The binder covers a largely helical surface of the phage terminase small subunit from Ruminococcus. At one end of this surface, the target's N-terminal helix lies beside a later helix, presenting hydrophobic side chains bordered by charged ones. From there the site runs along a stretch rich in leucine and glutamate to the basic C-terminal tail.

Target sequence: MAKTKKNLSELRKAVDSCEPAKRELGIKLLDQLEYMEDLLSEYQKKIKAEGAIIEATNGNGFTVKTEHPASKAYAALIGKYNAMAKTVEDIILDSLQKSEGDELLEFLGGAKR

The binder is a 64-residue minibinder made of two helices joined by a short loop.

Starting sequence: SLEEKDAVLDQMEDLLRDMRRDFRSHKRAAKANGGNLKLALMAVQSTNAAKARFYELKSQYEAA

Modelled complex:
Amino acid sequence: MAKTKKNLSELRKAVDSCEPAKRELGIKLLDQLEYMEDLLSEYQKKIKAEGAIIEATNGNGFTVKTEHPASKAYAALIGKYNAMAKTVEDIILDSLQKSEGDELLEFLGGAKR
Amino acid sequence: SLEEKDAVLDQMEDLLRDMRRDFRSHKRAAKANGGNLKLALMAVQSTNAAKARFYELKSQYEAA
Repeated sequence: MAKTKKNLSELRKAVDSCEPAKRELGIKLLDQLEYMEDLLSEYQKKIKAEGAIIEATNGNGFTVKTEHPASKAYAALIGKYNAMAKTVEDIILDSLQKSEGDELLEFLGGAKR
Repeated sequence: SLEEKDAVLDQMEDLLRDMRRDFRSHKRAAKANGGNLKLALMAVQSTNAAKARFYELKSQYEAA
């Protein structure tokens, strides 16, 4: 998780270089992704400590097994996290593709031997 | 010298080929993996390293 936070910082710098509309979307998505990573980490800690399947006993003494609430929350969030991460990935790769090698190509085309 | 300038231009052509190959590889990997920020980060880092190398070579070319 600490390594992921450093990685998000570098991605924020890359998003800042995008065109304005894509930059605004990328910044918003990265903010949400950082928050989601914190939540996912919290859910994992609770599941590790308490188990993915818990027992609940009603007032009559009957015990049922149920999925840990954090396990349900994790499952619901991870798909949204991955979709938003994909959108950011696309924004960055499209920006890099537009700038790929253009300055180098221009220099090589102008150099005389 | 002209020999030194030509050698630098050869290195720049190698850099361009490497940049194009590396970017195609990153883009294929990104399409195969939904939502992988590590792949986007690797592409950013690779592009930044290539840009730094380009400016080093440009300086050498101008000094030669």

All structures and binding changes here are computational predictions, not laboratory measurements. Each design adds one mutation to the baseline, meaning the best design so far, and is compared with it.

## Design 1: N36F

For the N36F variant, the interface with the target is predicted to bind about as well as before. Asn36, in the binder's loop, only grazes target Glu89, and the phenylalanine does little more, brushing target Asn82 and Glu89. The ring apparently finds no surface to bury itself against. Binder Lys27 gains a salt bridge to target Asp94, but the starting sequence remains the baseline.

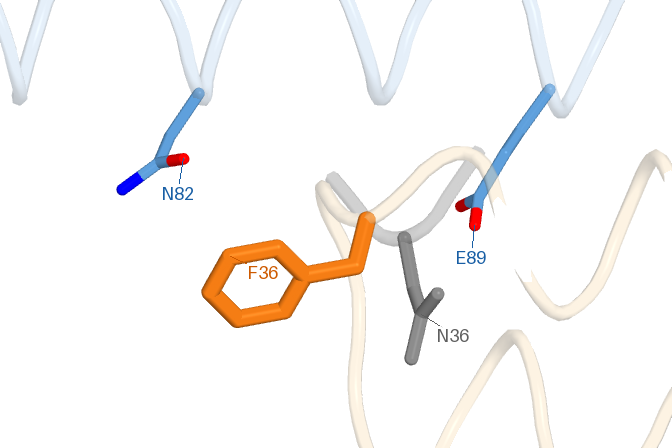
N36F beside target Asn82 and Glu89, with the old side chain in gray, the new one in orange and target residues in blue. Throughout, dashed lines are the polar contacts of just the one model drawn; some don't hold up in repeat predictions, and the text doesn't count them.

## Design 2: L2Q

With L2Q, the binder is predicted to rank above the baseline. Leu2, at the start of binder helix 1, has no stable contact with the target, whereas glutamine hydrogen-bonds to the backbone of target Lys112. An amide can pair with exposed backbone as a leucine side chain cannot, which probably helps secure the target's tail. L2Q is carried forward.

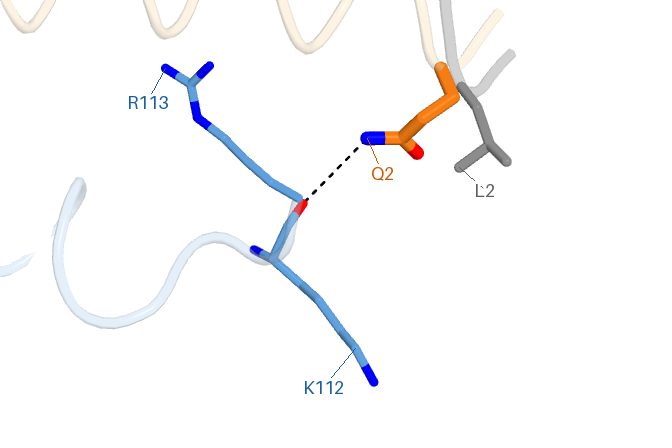
L2Q with target Lys112 and Arg113.

## Design 3: F23L

What F23L does to predicted binding, relative to the baseline, is essentially nothing. Phe23 in binder helix 1 rests against target Leu93, Leu96, Gln97 and Glu100, while the smaller leucine keeps only Leu96. The ring's wider reach seems to be worth little in this background. The baseline keeps phenylalanine.

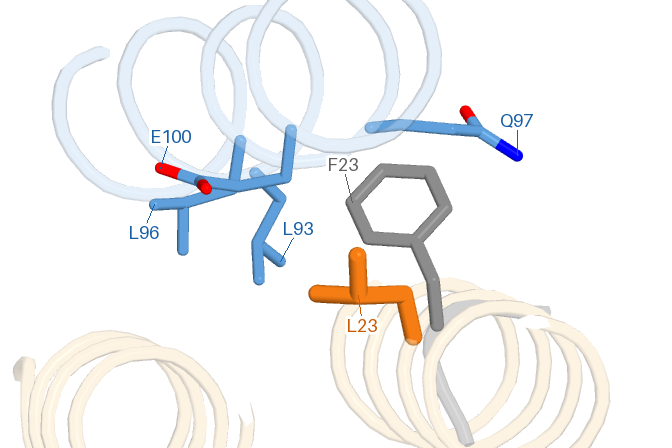
F23L with target Leu93, Leu96, Gln97 and Glu100.

## Design 4: L39Y

The L39Y variant's engagement with the target is predicted to strengthen. Leu39, near the start of binder helix 2, makes only glancing contact with target Glu89, while Tyr39 hydrogen-bonds to it through the backbone. Since the ring does not make that bond, any benefit may be indirect, perhaps a better seating of the helix end against the carboxylate. The baseline becomes L2Q/L39Y.

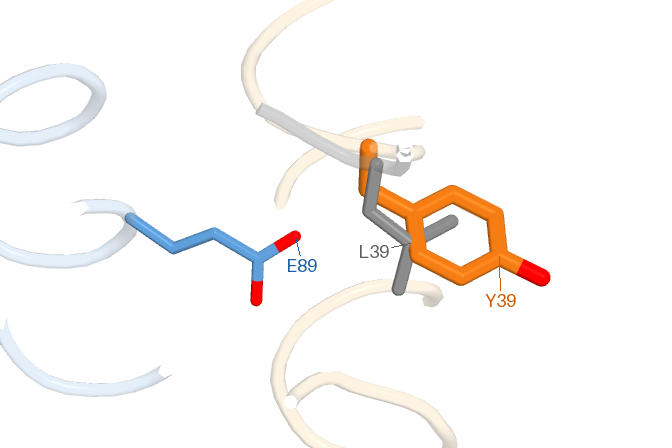
L39Y with target Glu89.

## Design 5: A43E

A43E has no appreciable effect on predicted binding. Ala43 in binder helix 2 scarcely reaches target Leu93 and Leu96. Glutamate lies against both, but brings its charge close to target Glu100. Binder Lys38 gains a backbone hydrogen bond to target Glu89, while binder Phe23 and Thr47 lose their packing against target Leu96. The gains and costs plausibly cancel, and the mutation is not kept.

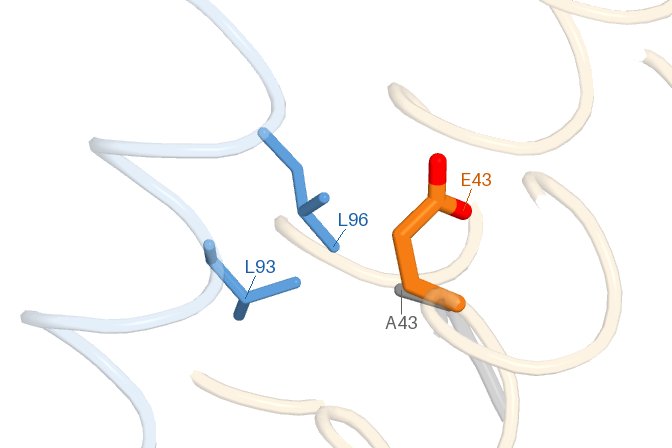
A43E with target Leu93 and Leu96.

## Design 6: F23L

For the F23L variant, now built on L2Q/L39Y, the interface is predicted to bind better. This time binder Leu23 contacts target Leu96, Gln97 and Glu100. Nearby, binder Arg20 gains a salt bridge to target Glu100 and binder Lys27 settles against target Leu93. The backbone of binder Lys38 also bonds to target Glu89.

The smaller side chain may let its neighbours approach more closely. The same mutation is neutral without L39Y, so its value appears to depend on the background. The baseline becomes L2Q/F23L/L39Y.

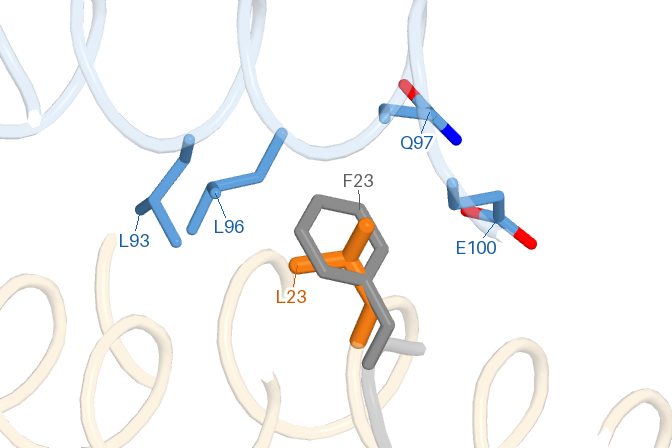
F23L shown with target Leu93, Leu96, Gln97 and Glu100.

## Design 7: G35L

With G35L, the binder ranks far below the baseline in predicted binding. Gly35 in the binder's loop makes a backbone hydrogen bond to target Glu89, and leucine holds no lasting contact. Other contacts shift: binder Met19, Arg20 and Asn36 gain packing, but binder Leu9 leaves target Leu108, and binder Met12 and Leu15 leave target Leu104. Glycine probably permits a turn that is difficult for residues with side chains.

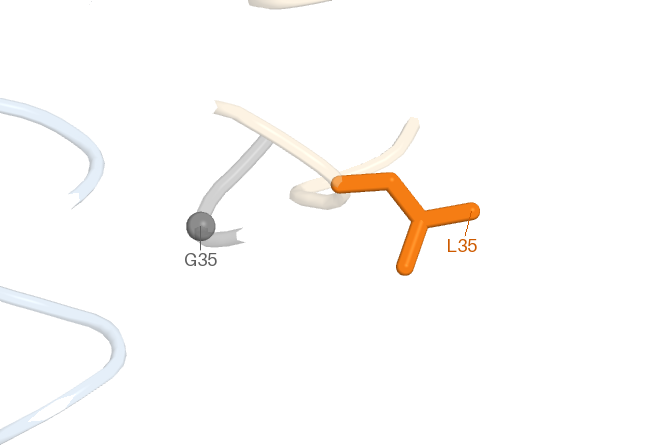
G35L with the old binder laid onto the new pose and no target residue close enough to be drawn.

## Design 8: Y39R

What Y39R does to predicted binding is reduce it. Arginine replaces the backbone hydrogen bond to target Glu89 with a salt bridge, which looks attractive locally. Farther away, although binder Leu16 and Met19 gain contacts, binder Gln2, Leu9 and Met12 lose theirs with target Lys112, Leu108 and Leu104, respectively. The charge pair may come at the cost of how helix 1 sits. Tyr39 stays.

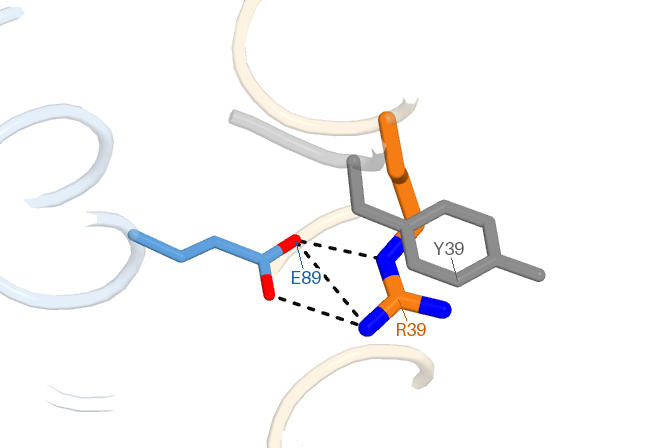
Y39R with target Glu89.

## Design 9: L23E

The L23E variant's engagement with the target is predicted to fade sharply. Glutamate hydrogen-bonds to target Gln97, but gives up the hydrophobic contact with target Leu96 and sits near the like charge of target Glu100. Binder Leu9, Leu16 and Arg20 also lose packing along helix 1. Repulsion and the loss of nonpolar surface are the likely causes, and the baseline keeps leucine.

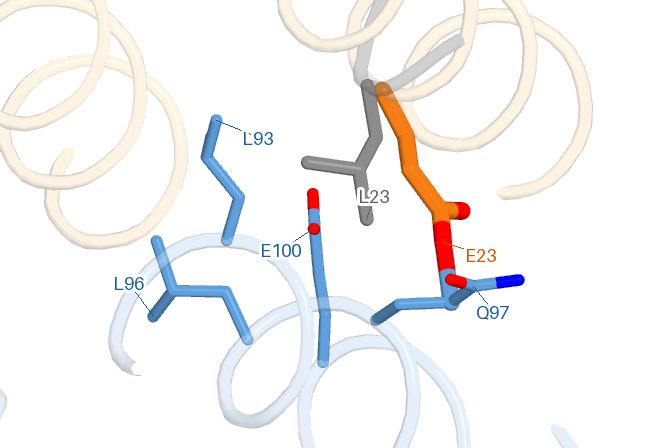
L23E with target Leu93, Leu96, Gln97 and Glu100.

## Design 10: Q45E

Q45E leaves predicted binding about the same. Gln45 in binder helix 2 hydrogen-bonds to target Glu10. Glutamate has no persistent partner, and binder Leu41 also loses contact with Glu10. These interactions with the target's N-terminal helix appear to contribute little. The baseline is unchanged.

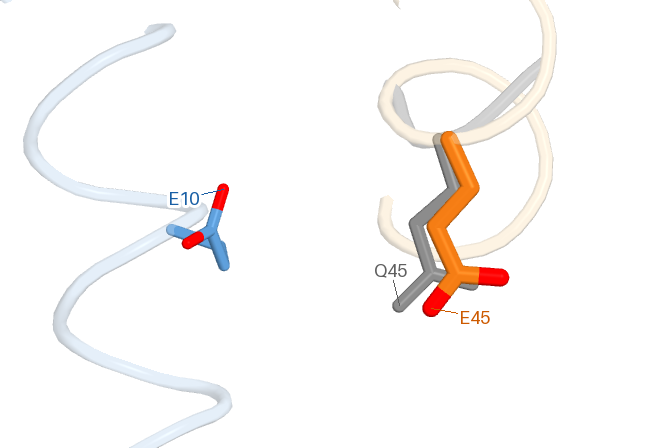
Q45E with target Glu10.

## Design 11: R20Y

For the R20Y variant, the interface is predicted to bind worse. Arg20 in binder helix 1 lies along target Glu100 and forms a salt bridge with it, whereas tyrosine only skims target Gln97 and Asp102. Binder Gln2, Leu9 and Met12 lose contacts too, although binder Phe54 reaches target Leu108. A positive charge seems better suited to this acidic stretch, and Arg20 stays.

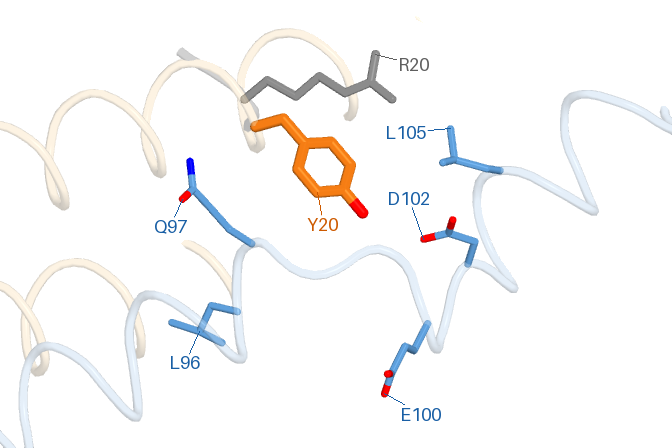
R20Y with target Leu96, Gln97, Glu100, Asp102 and Leu105.

## Design 12: D10Y

With D10Y, the binder is expected to rank below the baseline. Asp10 in binder helix 1 forms a salt bridge with target Arg113, and tyrosine finds no replacement contact. Binder Glu13 gains a salt bridge to target Lys112, but binder Gln2 loses its hydrogen bond and binder Leu9 parts from target Leu108 and Arg113. The aspartate probably helps position the basic tail, and it is retained.

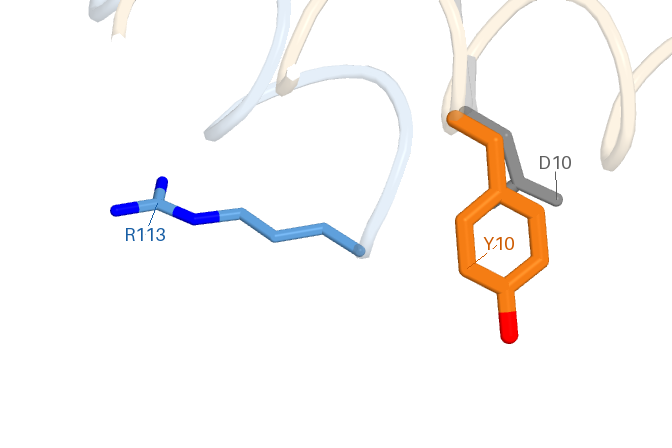
D10Y with target Arg113.

## Design 13: L41E

The effect of L41E on predicted binding is essentially nil. Leu41 in binder helix 2 touches target Asn7, Glu10 and Leu11. Glutamate keeps the Leu11 contact and adds a salt bridge to target Lys6, while binder Gln45 loses its bond to target Glu10. This partly polar patch seems to accept a charge pair in exchange for some packing. The mutation is not carried forward.

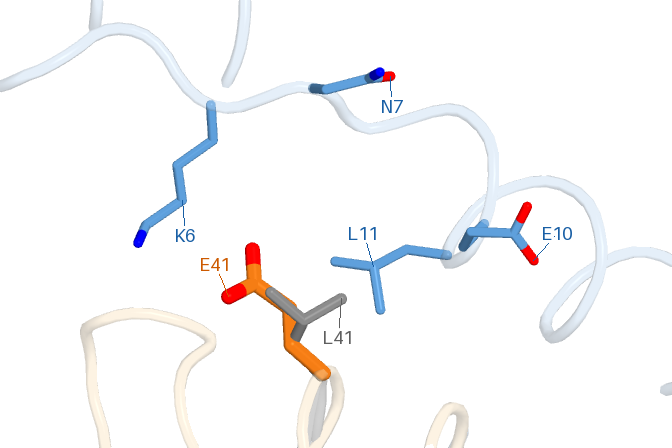
L41E with target Lys6, Asn7, Glu10 and Leu11.

## Design 14: L23I

The L23I variant's engagement with the target is predicted to hold steady. Isoleucine meets target Leu96, Gln97 and Glu100 just as leucine does, and binder Gln45 gains packing against target Glu10. At this helix 1 position, size and nonpolar character appear to matter more than where the side chain branches. Leu23 stays in the baseline.

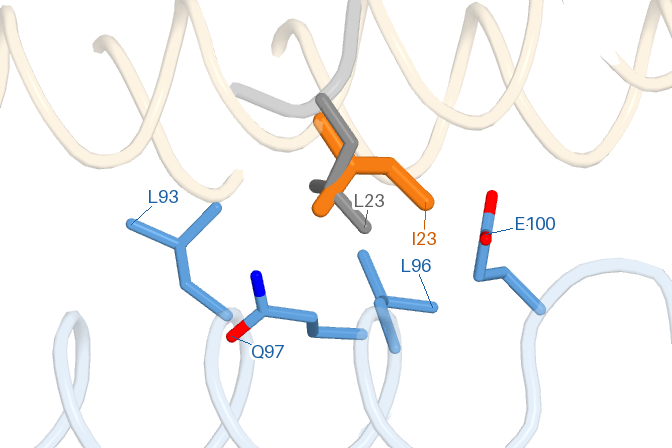
L23I with target Leu93, Leu96, Gln97 and Glu100.

## Design 15: G35S

G35S weakens predicted binding. Serine in the binder's loop still hydrogen-bonds to target Glu89, replacing glycine's backbone bond, yet binder Leu37 loses contact with target Leu33 and binder Met12 with target Leu104. The penalty is smaller than with leucine, consistent with a turn that favors glycine and suffers more from a bulky replacement. Gly35 is retained.

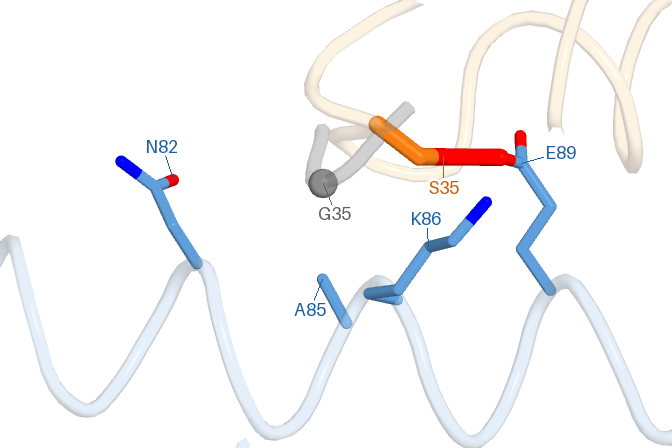
G35S with target Asn82, Ala85, Lys86 and Glu89.

## Design 16: Y55N

For the Y55N variant, the modelled interface binds much as the baseline does. Tyr55 in binder helix 2 hydrogen-bonds to target Glu103, and the shorter asparagine makes no stable contact. Binder Arg20 also trades its salt bridge with target Glu100 for a backbone hydrogen bond. The tyrosine's bond appears dispensable, but the baseline stays as it is.

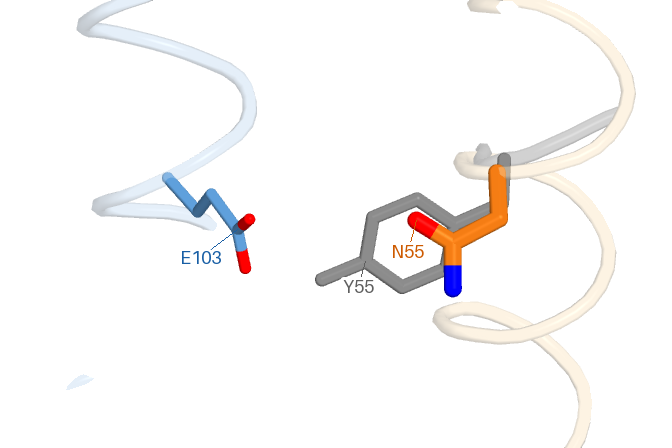
Y55N with target Glu103.

## Design 17: K58Y

With K58Y, the binder is predicted to fall far below the baseline. Lys58 in binder helix 2 lies against target Phe107, and tyrosine keeps that contact while adding target Ala111. Contacts with the tail rearrange, however: binder Leu9 exchanges target Ala111 and Arg113 for Lys112, binder Glu13 pairs with that lysine, and binder Gln2 loses its hydrogen bond. The ring may push the tail out of a better position against helix 1. Lys58 stays.

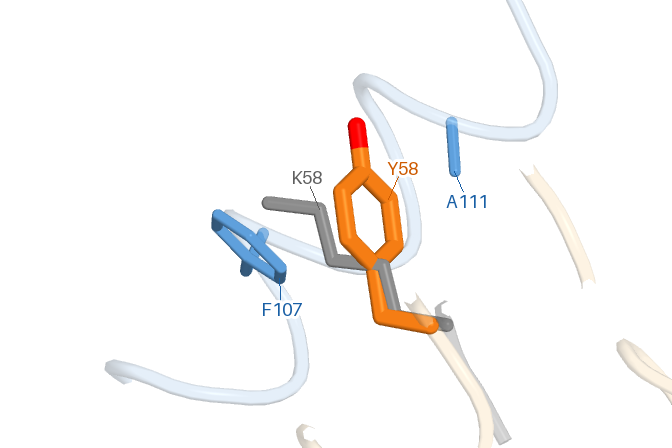
K58Y with target Phe107 and Ala111.

## Design 18: L37K

What L37K does to predicted binding is reduce it greatly. Leu37 in the binder's loop nestles among target Leu11, Leu33, Ala85 and Val88, with its backbone bonded to target Glu89. Lysine instead contacts target Leu8 and Leu11, forms a salt bridge with target Glu37 and hydrogen-bonds to target Tyr81. The backbone bonds from binder positions 35 and 37 to Glu89 both disappear. The new polar contacts probably cannot repay the cost of placing a charge in a hydrophobic pocket and unseating the loop. The mutation is dropped.

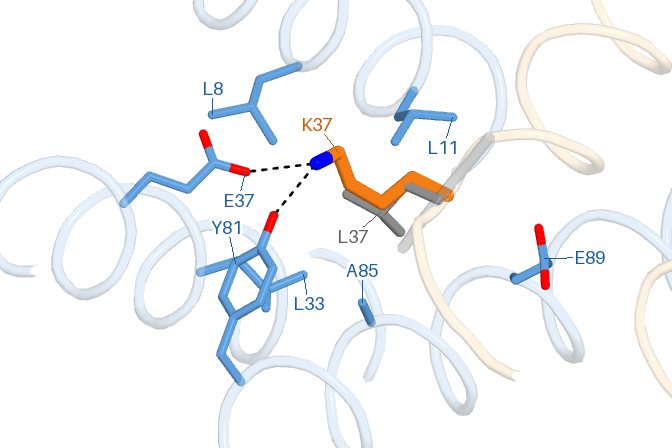
L37K with target Leu8, Leu11, Leu33, Glu37, Tyr81, Ala85 and Glu89.

## What the predictions favor

The best design overall is design 6, L2Q/F23L/L39Y, which ranks far above the start in predicted binding and has a confidently modelled interface.

Final sequence: SQEEKDAVLDQMEDLLRDMRRDLRSHKRAAKANGGNLKYALMAVQSTNAAKARFYELKSQYEAA

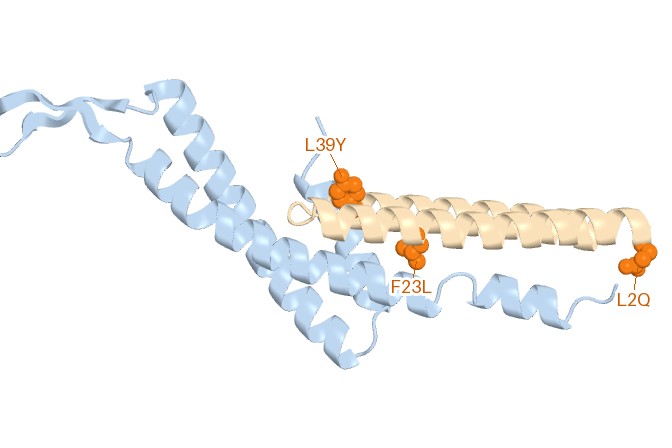
The whole final complex, with the target in pale blue, the binder in pale orange and side chains that differ from the start as orange spheres.

At the binder's loop, the predictions favor glycine at 35 and leucine at 37, filling the target's hydrophobic pocket. Target Glu89 is held by backbone hydrogen bonds from this loop and the start of helix 2, where tyrosine at 39 does better than leucine or arginine. In the middle of the interface, they favor a medium-sized aliphatic residue at binder position 23 against target Leu96, at least alongside binder Tyr39, and arginine at 20 facing target Glu100.

Toward the target's C terminus, binder Leu9, Met12, Leu15, Leu16, Phe54 and Tyr61 cover the patch formed by target Leu104, Leu105, Phe107 and Leu108. These binder positions are not mutated here, so their importance is inferred from contacts. For the target's tail, the predictions favor a binder with glutamine at 2, aspartate at 10 and lysine rather than tyrosine at 58. Binder positions 36, 41, 43, 45 and 55 tolerate the substitutions tried.

The changes to avoid in the binder are a side chain at 35, lysine at 37, an acid at 23, and tyrosine in place of the charged residues at 10, 20 or 58. A new local contact is not enough on its own: the predictions favor designs that keep the loop, helix 1 and the target's tail seated together.